# Reading an Antibody Interface on a Lysine-Rich Strand

The most distinctive feature of this site is a phenylalanine, a flat aromatic ring on a strand with lysines nearby. It belongs to an ABM domain-containing protein from the Asgard group, and the binder is an antibody Fv with a heavy chain (HC) and a light chain (LC).

Target sequence: MDSCKKDNSFVVMLKWDTMEEAHDKIKQKCILIQNVGNLLEKYQFGKTIVSYYRTGKLLLTEVDHIESILSKLFS

Starting design: VH: QVQLQQSGSELVRPGASVKLSCKASGYTFTDYNYHWVKQRPGQGLEWIGTISLLADYAYYDEKFKNKATLTVDTSSSTAFMQLSSLTSEDSAVYFCTRNDLPYSNRQPFAYWGQGTLVTVSA VL: QAVVTQESALTTSPGETVTLTCRSSTGAVTTSNYANWVQEKPDHFFTGLIGDTNKRFPGVPARFSGSLIGHKAALTITGAQTEDESVYFCALQFKTSWVFGGGTKLTVL

Predicted starting complex, target first:
């Protein structure tokens, strides 16, 4: 069982009209560490792992402060 | 004009520590990442690590994670690398570099400092 | 541990096209390895040439180009000049780590 409280995990749902821009910013600012076909890309951003799903779902794990991370990635 | 001005050469004893500096000018220091590269005499290049100001985090090659510590001082626009527990294997020229595009991790070796010679004498 | 391999030496002549290659021990080099190319001139004078596989850095002459050829990263110099005589390094990213090749000494005669 994955303990989200221990990892400070967050789910973010991207709107389809912002998905391409968000994906480009993640590719620019994060380091690709795993690619699972056309389904899932995992990135590292400091200690945080950013999982980008083809559906527009982001899973962020090991997050200290979600608003700070989102601002750094997307502003 | 992008410039990375590194600190002067160091002659140090085994077991000591040294802190190398890389002073940036000509651009906004905090928009970029800073990278450190080792070249031993007559040898190739080794990436030591990268400090990301955006992520507030340092990435290290496994070989160097217990040897090098990367920090920055944003008020002086300076990146630092401390090398600890020095041995003759640490005698080398050390370079700092900057990536090309703001906040990007894909072009770490665009701009180079002049290098700092570290000599560890028995 | 990935090993990145380059030709140890190549010779060309002024005006000729020469291609340097960069191979990975882990498999084919792709755009996800973000190949970088660096030039070393005498007395440890380093200049970045190309990053992200094929993007020339500002101020780099147009005769330098980056690409992927035959599962390797490649640096092509179209119309080599005598001042291009240098050592050239590639670097590839594997997860969070960067690995340099051993360097290619290019001689222009």
């Amino acid at each position: 069982m994955d303990s989200c409280k221990k990892d400070n995990s967050f789910v973010v749902m991207l709107k389809w009209d912002t998905m391409e821009e968000a994906h480009d910013k993640i590719k620019q600012k994060c380091i690709l560490i795993q690619n699972v076909g056309n389904l899932l890309e995992k990135y590292q951003f400091g200690k945080t792992i950013v999982s980008y799903y083809r559906t527009g779902k982001l899973l962020l794990t090991e997050v200290d402060h979600i608003e700070s991370i989102l601002s750094k990635l997307f502003s | 004009q992008v410039q990375l001005q590194q600190s002067g050469s160091e002659l140090v004893r085994p077991g000591a520590s040294v802190k190398l500096s890389c002073k940036a000018s000509g651009y906004t220091f905090t928009d970029y990442n800073y990278h450190w590269v080792k070249q031993r005499p007559g040898q190739g290049l080794e990436w030591i690590g990268t400090i990301s100001l955006l992520a507030d985090y340092a990435y290290y090659d496994e070989k160097f994670k217990n040897k090098a510590t990367l920090t920055v001082d944003t008020s002086s626009s300076t990146a630092f690398m401390q090398l600890s527990s020095l041995t003759s294997e640490d005698s080398a020229v050390y370079f700092c570099t900057r990536n090309d595009l703001p906040y990007s991790n894909r072009q770490p070796f665009a701009y180079w400092g002049q290098g700092t010679l570290v000599t560890v004498s028995a | 541990q990935a090993v990145v391999t380059q030709e140890s030496a190549l010779t060309t002549s002024p005006g000729e096209t020469v291609t340097l290659t960069c191979r990975s021990s882990t498999g084919a080099v792709t755009t996800s390895n973000y190949a970088n190319w660096v030039q070393e001139k005498p007395d440890h004078f380093f200049t970045g040439l190309i990053g992200d596989t094929n993007k020339r850095f500002p101020g780099v002459p147009a005769r330098f180009s980056g690409s992927l050829i035959g599962h390797k990263a490649a640096l092509t110099i179209t119309g080599a000049q005598t001042e291009d005589e240098s050592v050239y390094f590639c670097a590839l990213q594997f997860k969070t780590s960067w690995v340099f090749g051993g360097g290619t000494k290019l001689t222009v005669l």

Residues are numbered sequentially along each chain shown. The phenylalanine is target F45. Around it lie target K29, K47 and K72, the strand residues I31, L32, I33 and N35, and the polar Q28. In the starting model, HC CDR-H2 covered F45 and its neighbors, CDR-H3 ran along K27 to I31, and LC reached I31 and I33.

All the structures were computed, and so was every judgment of binding; nothing was measured. Each design was built on the template, the best design so far, and replaced it only if it ranked better.

## 1. HC L54I + S104I

The first design paired L54I in CDR-H2 with S104I in CDR-H3. It ranked worse, so the template stayed. I54 still packed against target K29, F45 and K72, but the hydrogen bond from the backbone of L54 to K72 was gone. I104 gained packing on Q28, while the backbone of HC P102 lost its hydrogen bond to that residue. Leucine and isoleucine are equally large and greasy, so the lost polar contacts are the likelier reason.

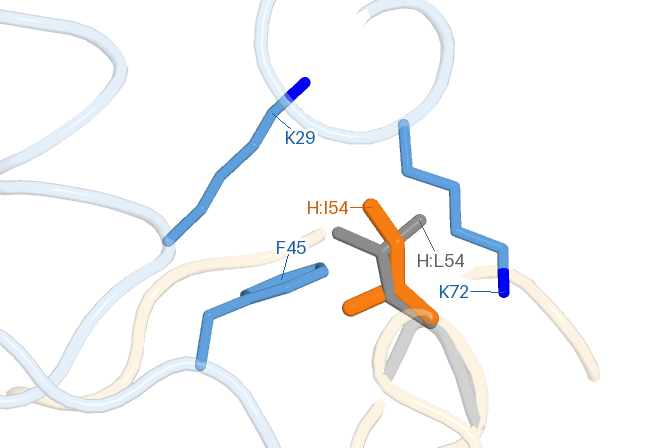
HC L54I, old side chain in gray and new one in orange, with target K29, F45 and K72 in blue. Only one of the repeated predictions is pictured each time, with dashes for its possible hydrogen bonds; the discussion ignores those that don't recur across predictions.

## 2. HC Y103H

Here a single replacement, Y103H, changed a CDR-H3 tyrosine that lay against target K29. It was predicted to be neutral, and the template was kept. H103 made only slight contact with Q28 and K29. The smaller ring probably covered less of the lysine, yet that loss carried no visible cost, which suggests the tyrosine contributed little.

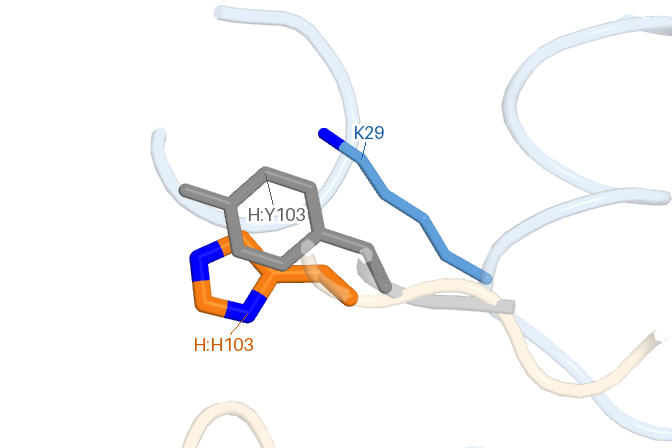
HC Y103H beside target K29.

## 3. HC N105Q + LC T96V

This design combined N105Q in CDR-H3 with T96V in CDR-L3. Predicted binding was stronger, and both replacements entered the template. N105 had packed on target I31, with its side chain hydrogen-bonded to the backbone of K29. Q105 instead packed across K29, C30 and I31 and shared a backbone-to-backbone hydrogen bond with Q28. V96 touched I31 and Q44 only lightly, where T96 had packed on I31, and HC R106 lost a hydrogen bond to the backbone of K27. The longer glutamine plausibly helped by covering more surface, though the pair was never separated.

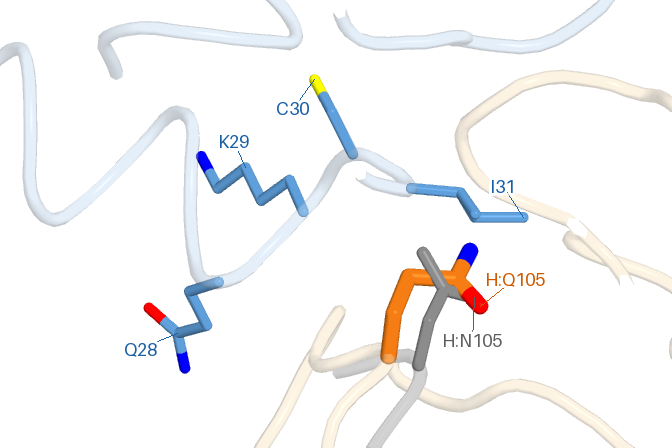
HC N105Q with target Q28, K29, C30 and I31.

## 4. HC L54Y + Q105R

The next design joined L54Y in CDR-H2 to Q105R in CDR-H3. It ranked far worse and was set aside. Y54 kept F45 and K72 and even added a side-chain hydrogen bond to the backbone of K72, but it no longer packed on K29. R105 bonded to the backbones of K27 and C30 and held I31, while losing its packing on K29 and C30. New hydrogen bonds did not rescue the design; a likely reason is that arginine brought positive charge to a site already rich in lysine.

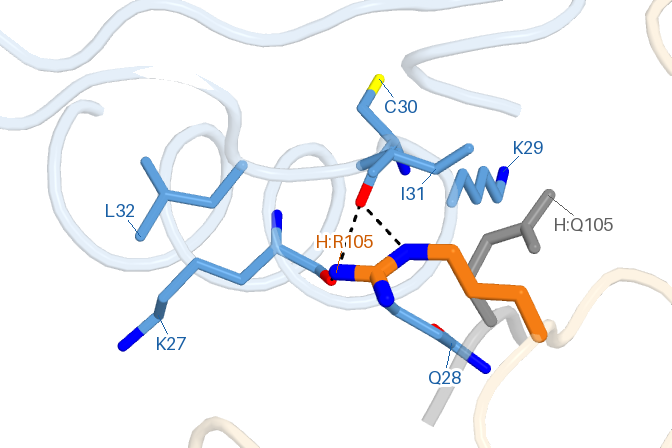
HC Q105R with target K27, Q28, K29, C30, I31 and L32.

## 5. HC A55G + R106G

Two glycines were introduced together, A55G in CDR-H2 and R106G in CDR-H3. Predicted binding was far weaker, and the template did not change. A55 had packed on target F45 and R106 on Q28; both glycines left only faint contact, and HC Y59 lost its packing on G46. The simplest inference is lost size, since glycine has no side chain with which to cover a neighbor. Which position mattered more cannot be told.

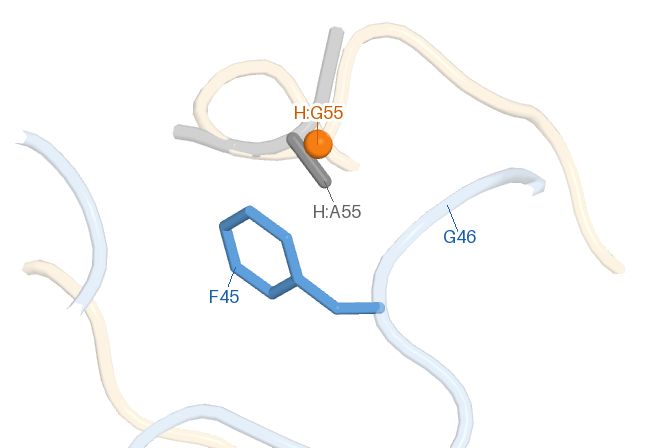
HC A55G with target F45 and G46.

## 6. HC D100N

D100N removed a negative charge from CDR-H3 at a position with no steady target contact. The replacement was predicted to be neutral and was not carried forward. N100 did not touch the target either. Elsewhere, the side chains of HC Q105 and R106 formed hydrogen bonds to the backbones of K29 and K27, without any gain in rank. Distance from the target probably explains why the lost charge mattered so little.

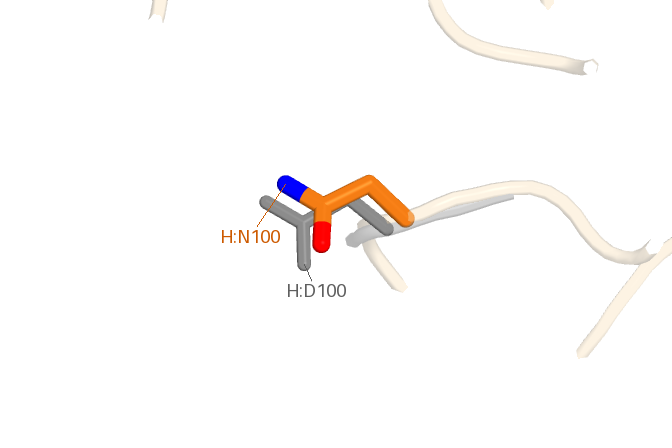
HC D100N, with no target residue close enough to be drawn.

## 7. HC Y59F + S104N

This design paired Y59F in CDR-H2 with S104N in CDR-H3. It ranked far worse, leaving the template in place. F59 packed on target I31, Q44 and G46 just as Y59 had, and N104 still packed on Q28. What disappeared was the hydrogen bond from the side chain of Y59 to the backbone of G46. Phenylalanine is tyrosine without the hydroxyl, so that polar group is the likeliest reason, although S104N may have contributed.

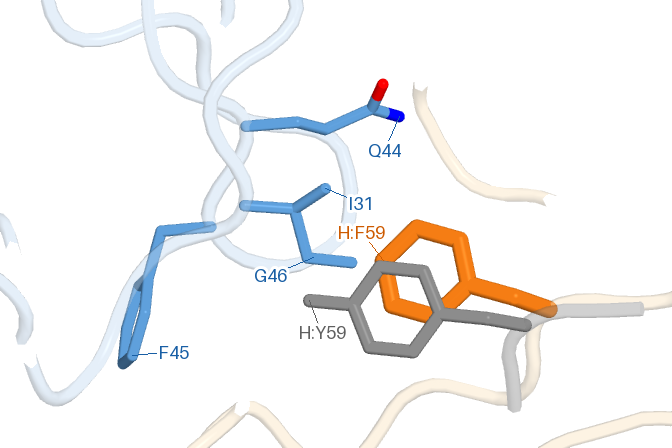
HC Y59F with target I31, Q44, F45 and G46.

## 8. HC Y59W + Y103W

Two tyrosines became tryptophans, Y59W in CDR-H2 and Y103W in CDR-H3. Together they were predicted to be strongly deleterious, and the template stood. W59 packed on I31 and G46 but lost Q44 and the hydrogen bond to the backbone of G46. W103 kept its packing on K29, and HC Q105 gained a hydrogen bond to that lysine's backbone. A larger aromatic ring evidently did not make up for the missing tyrosine hydroxyl at position 59.

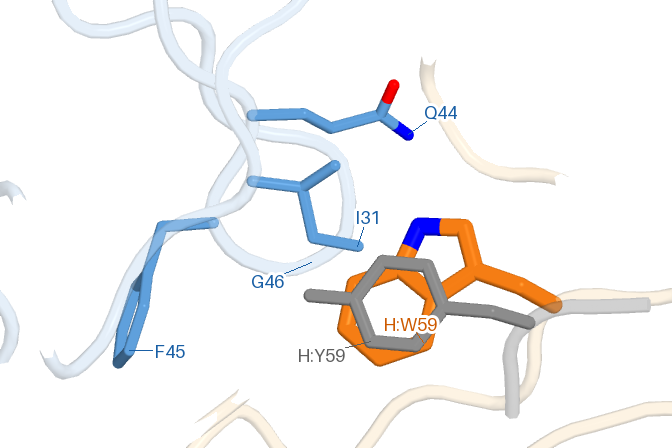
HC Y59W with target I31, Q44, F45 and G46.

## 9. LC S32D

The light chain was changed alone here, with S32D in CDR-L1. The design ranked better, and D32 joined the template. S32 had only brushed target L32, whereas D32 packed on L32 and hydrogen-bonded to N35. Aspartate is larger than serine and strongly polar, which plausibly suits it to the amide of N35. With no second edit, the predicted gain belongs to this replacement.

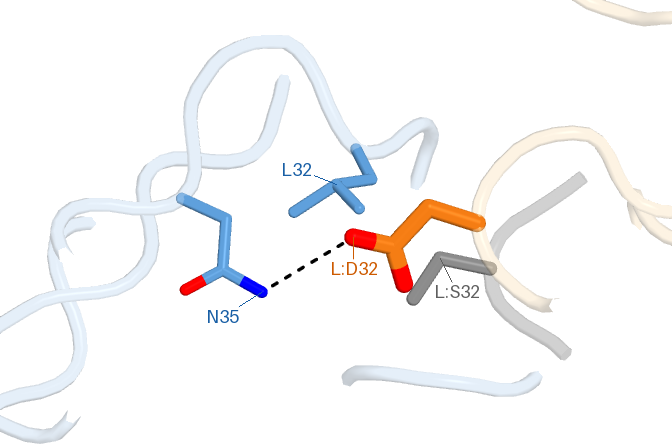
LC S32D with target L32 and N35.

## 10. HC L54I + LC D32S

L54I returned in CDR-H2, this time with D32S, which restored the original serine in CDR-L1. Predicted binding was weaker, so the template kept L54 and D32. I54 again packed on K29, F45 and K72 but lacked the backbone hydrogen bond to K72. S32 fell back to a light touch on L32 and lost N35. The loss of polar contacts at both positions fits the result, without dividing the blame.

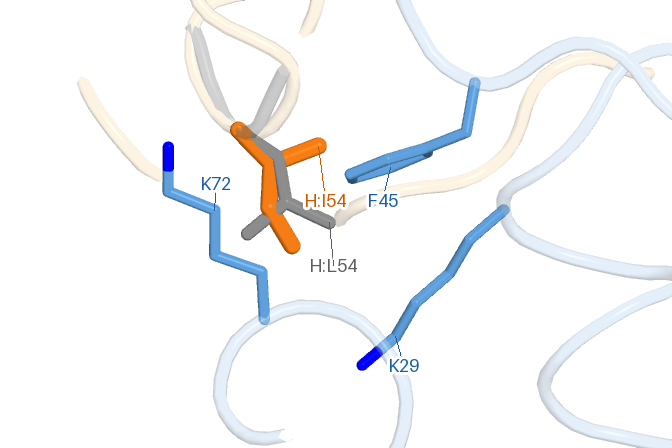
HC L54I with target K29, F45 and K72.

## 11. HC A55P + Y103T

A proline entered CDR-H2 as A55P, alongside Y103T in CDR-H3. This design ranked far worse and was dropped. Both new residues kept the packing of the old ones, P55 on F45 and T103 on K29. The damage appeared next door, where HC L54 lost its packing on K29 and F45 and its backbone hydrogen bond to K72. Proline restricts the backbone, so it may have disturbed its neighbor.

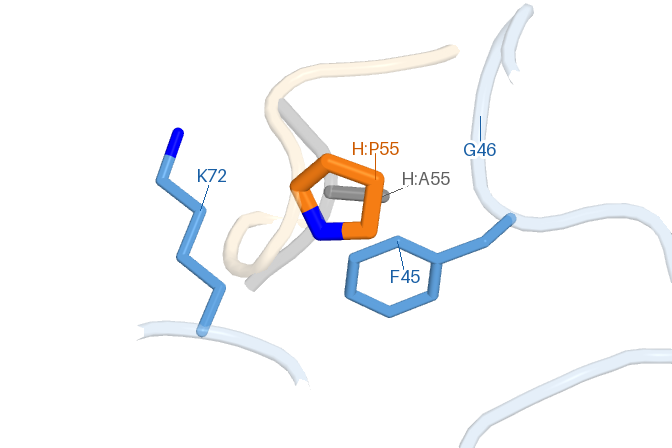
HC A55P with target F45, G46 and K72.

## 12. HC L54S + Q105R

L54S in CDR-H2 was combined with a second use of Q105R in CDR-H3. Predicted binding was far weaker, and the template remained. S54 only grazed F45 and K72, losing K29 and the backbone hydrogen bond to K72. R105 retained all of Q105's listed contacts, while LC D32 lost its bond to N35. Serine is small and polar, a poor substitute for leucine over F45; added positive charge from R105 may also have counted.

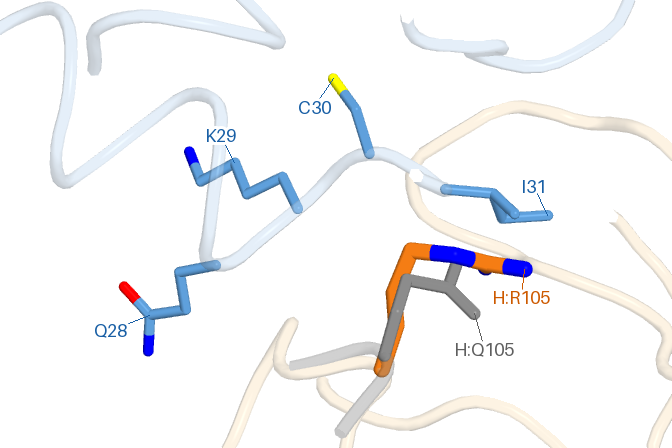
HC Q105R with target Q28, K29, C30 and I31.

## 13. HC S52D + LC Y34S

This design placed S52D in CDR-H2 and Y34S in CDR-L1. It ranked better, and both replacements were carried forward. HC S52 had made no steady contact; HC D52 lightly touched K29 and F45. LC S34 gave up Y34's slight contact with L32. Elsewhere, HC R106 packed on Q28 and LC D52, an original residue, hydrogen-bonded to Q28, while HC Y103 lost its packing on K29. A negative charge near K29 is a plausible benefit, but the contacts are slight and the pair was not separated.

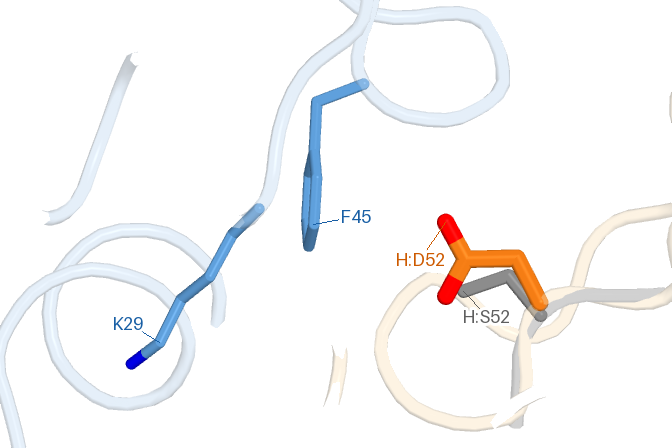
HC S52D with target K29 and F45.

## 14. HC A55P + Y103E

A55P appeared again in CDR-H2, now with Y103E in CDR-H3. The design ranked worse, and the template was unchanged. E103 packed on K29 and formed a salt bridge with it, as opposite charges should. P55 still packed on F45, but HC L54 once more lost K29, F45 and its backbone hydrogen bond to K72. The salt bridge apparently did not offset that disruption.

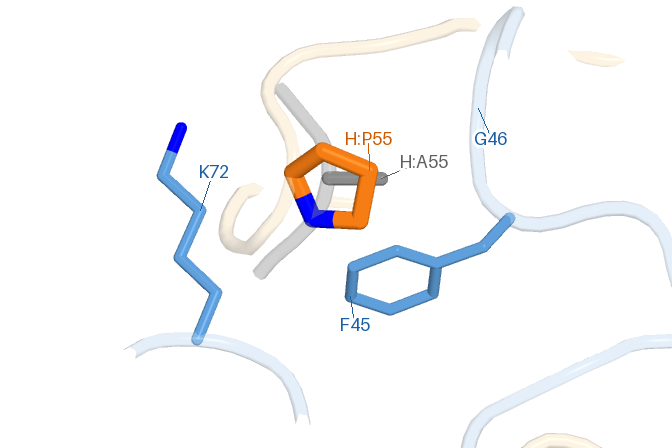
HC A55P with target F45, G46 and K72.

## 15. HC Y57S + R106D

The last design joined Y57S in CDR-H2 to R106D in CDR-H3. It ranked worse, and the template held. S57 packed on G46 but no longer on K47, and D106 lost R106's packing on Q28. Hydrogen bonds from HC S104 and Q107 to Q28 and from LC D32 to N35 also vanished. New contacts from HC P102, HC Y103 and LC V96 did not compensate. Serine's smaller size probably explains the lost cover over K47.

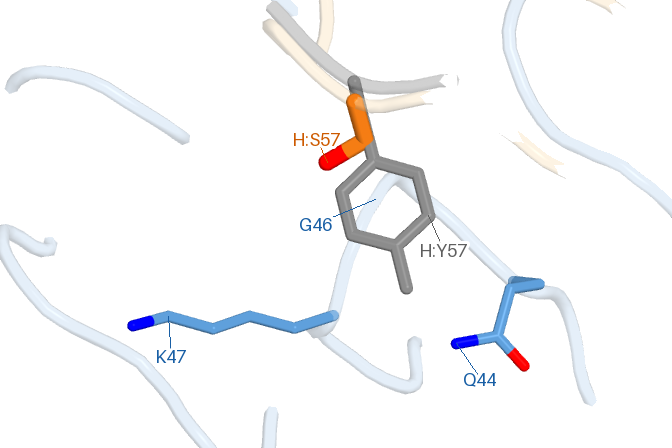
HC Y57S with target Q44, G46 and K47.

## The final design

The best design was the template from trial 13, carrying HC S52D + N105Q and LC S32D + Y34S + T96V. It was predicted to bind far more strongly than the starting design.

Final design: VH: QVQLQQSGSELVRPGASVKLSCKASGYTFTDYNYHWVKQRPGQGLEWIGTIDLLADYAYYDEKFKNKATLTVDTSSSTAFMQLSSLTSEDSAVYFCTRNDLPYSQRQPFAYWGQGTLVTVSA VL: QAVVTQESALTTSPGETVTLTCRSSTGAVTTDNSANWVQEKPDHFFTGLIGDTNKRFPGVPARFSGSLIGHKAALTITGAQTEDESVYFCALQFKVSWVFGGGTKLTVL

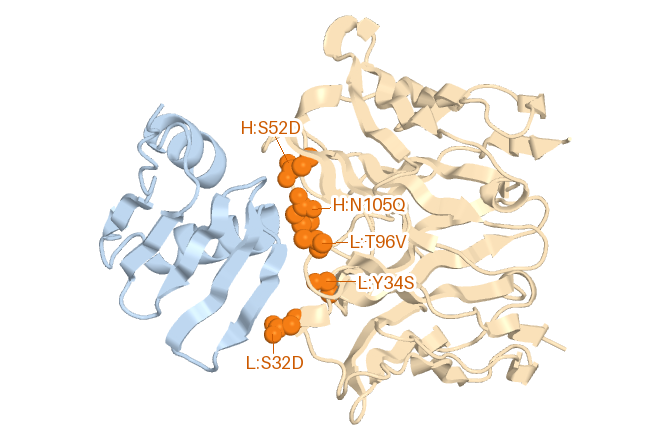
The whole final complex, target in pale blue and binder in pale orange, with the side chains that differ from the start shown as orange spheres.

## What this target wants from a binder

The predictions favor a CDR-H2 that covers F45 and its neighbors closely. At HC 54 they favor leucine: isoleucine, tyrosine and serine all appeared in designs that ranked worse, though always with a partner. At HC 55 they favor small alanine over glycine or proline, and at HC 59 tyrosine, which combines an aromatic ring with a hydroxyl that reaches the backbone of G46. Phenylalanine and tryptophan each lost that bond, again in paired designs.

In CDR-H3, a neutral glutamine at HC 105 looks well suited to the stretch from Q28 to I31, while arginine is best avoided beside so many lysines. HC 103 seems more forgiving, since histidine alone was neutral there.

The clearest single lesson is aspartate at LC 32, which reaches L32 and N35. Aspartate at HC 52, near K29, is promising but less certain, because it arrived with LC Y34S. Acidic residues are not a general remedy, however: the designs with HC Y103E and R106D both ranked worse, each alongside another replacement. The predictions favor adding charge only where the existing contacts survive.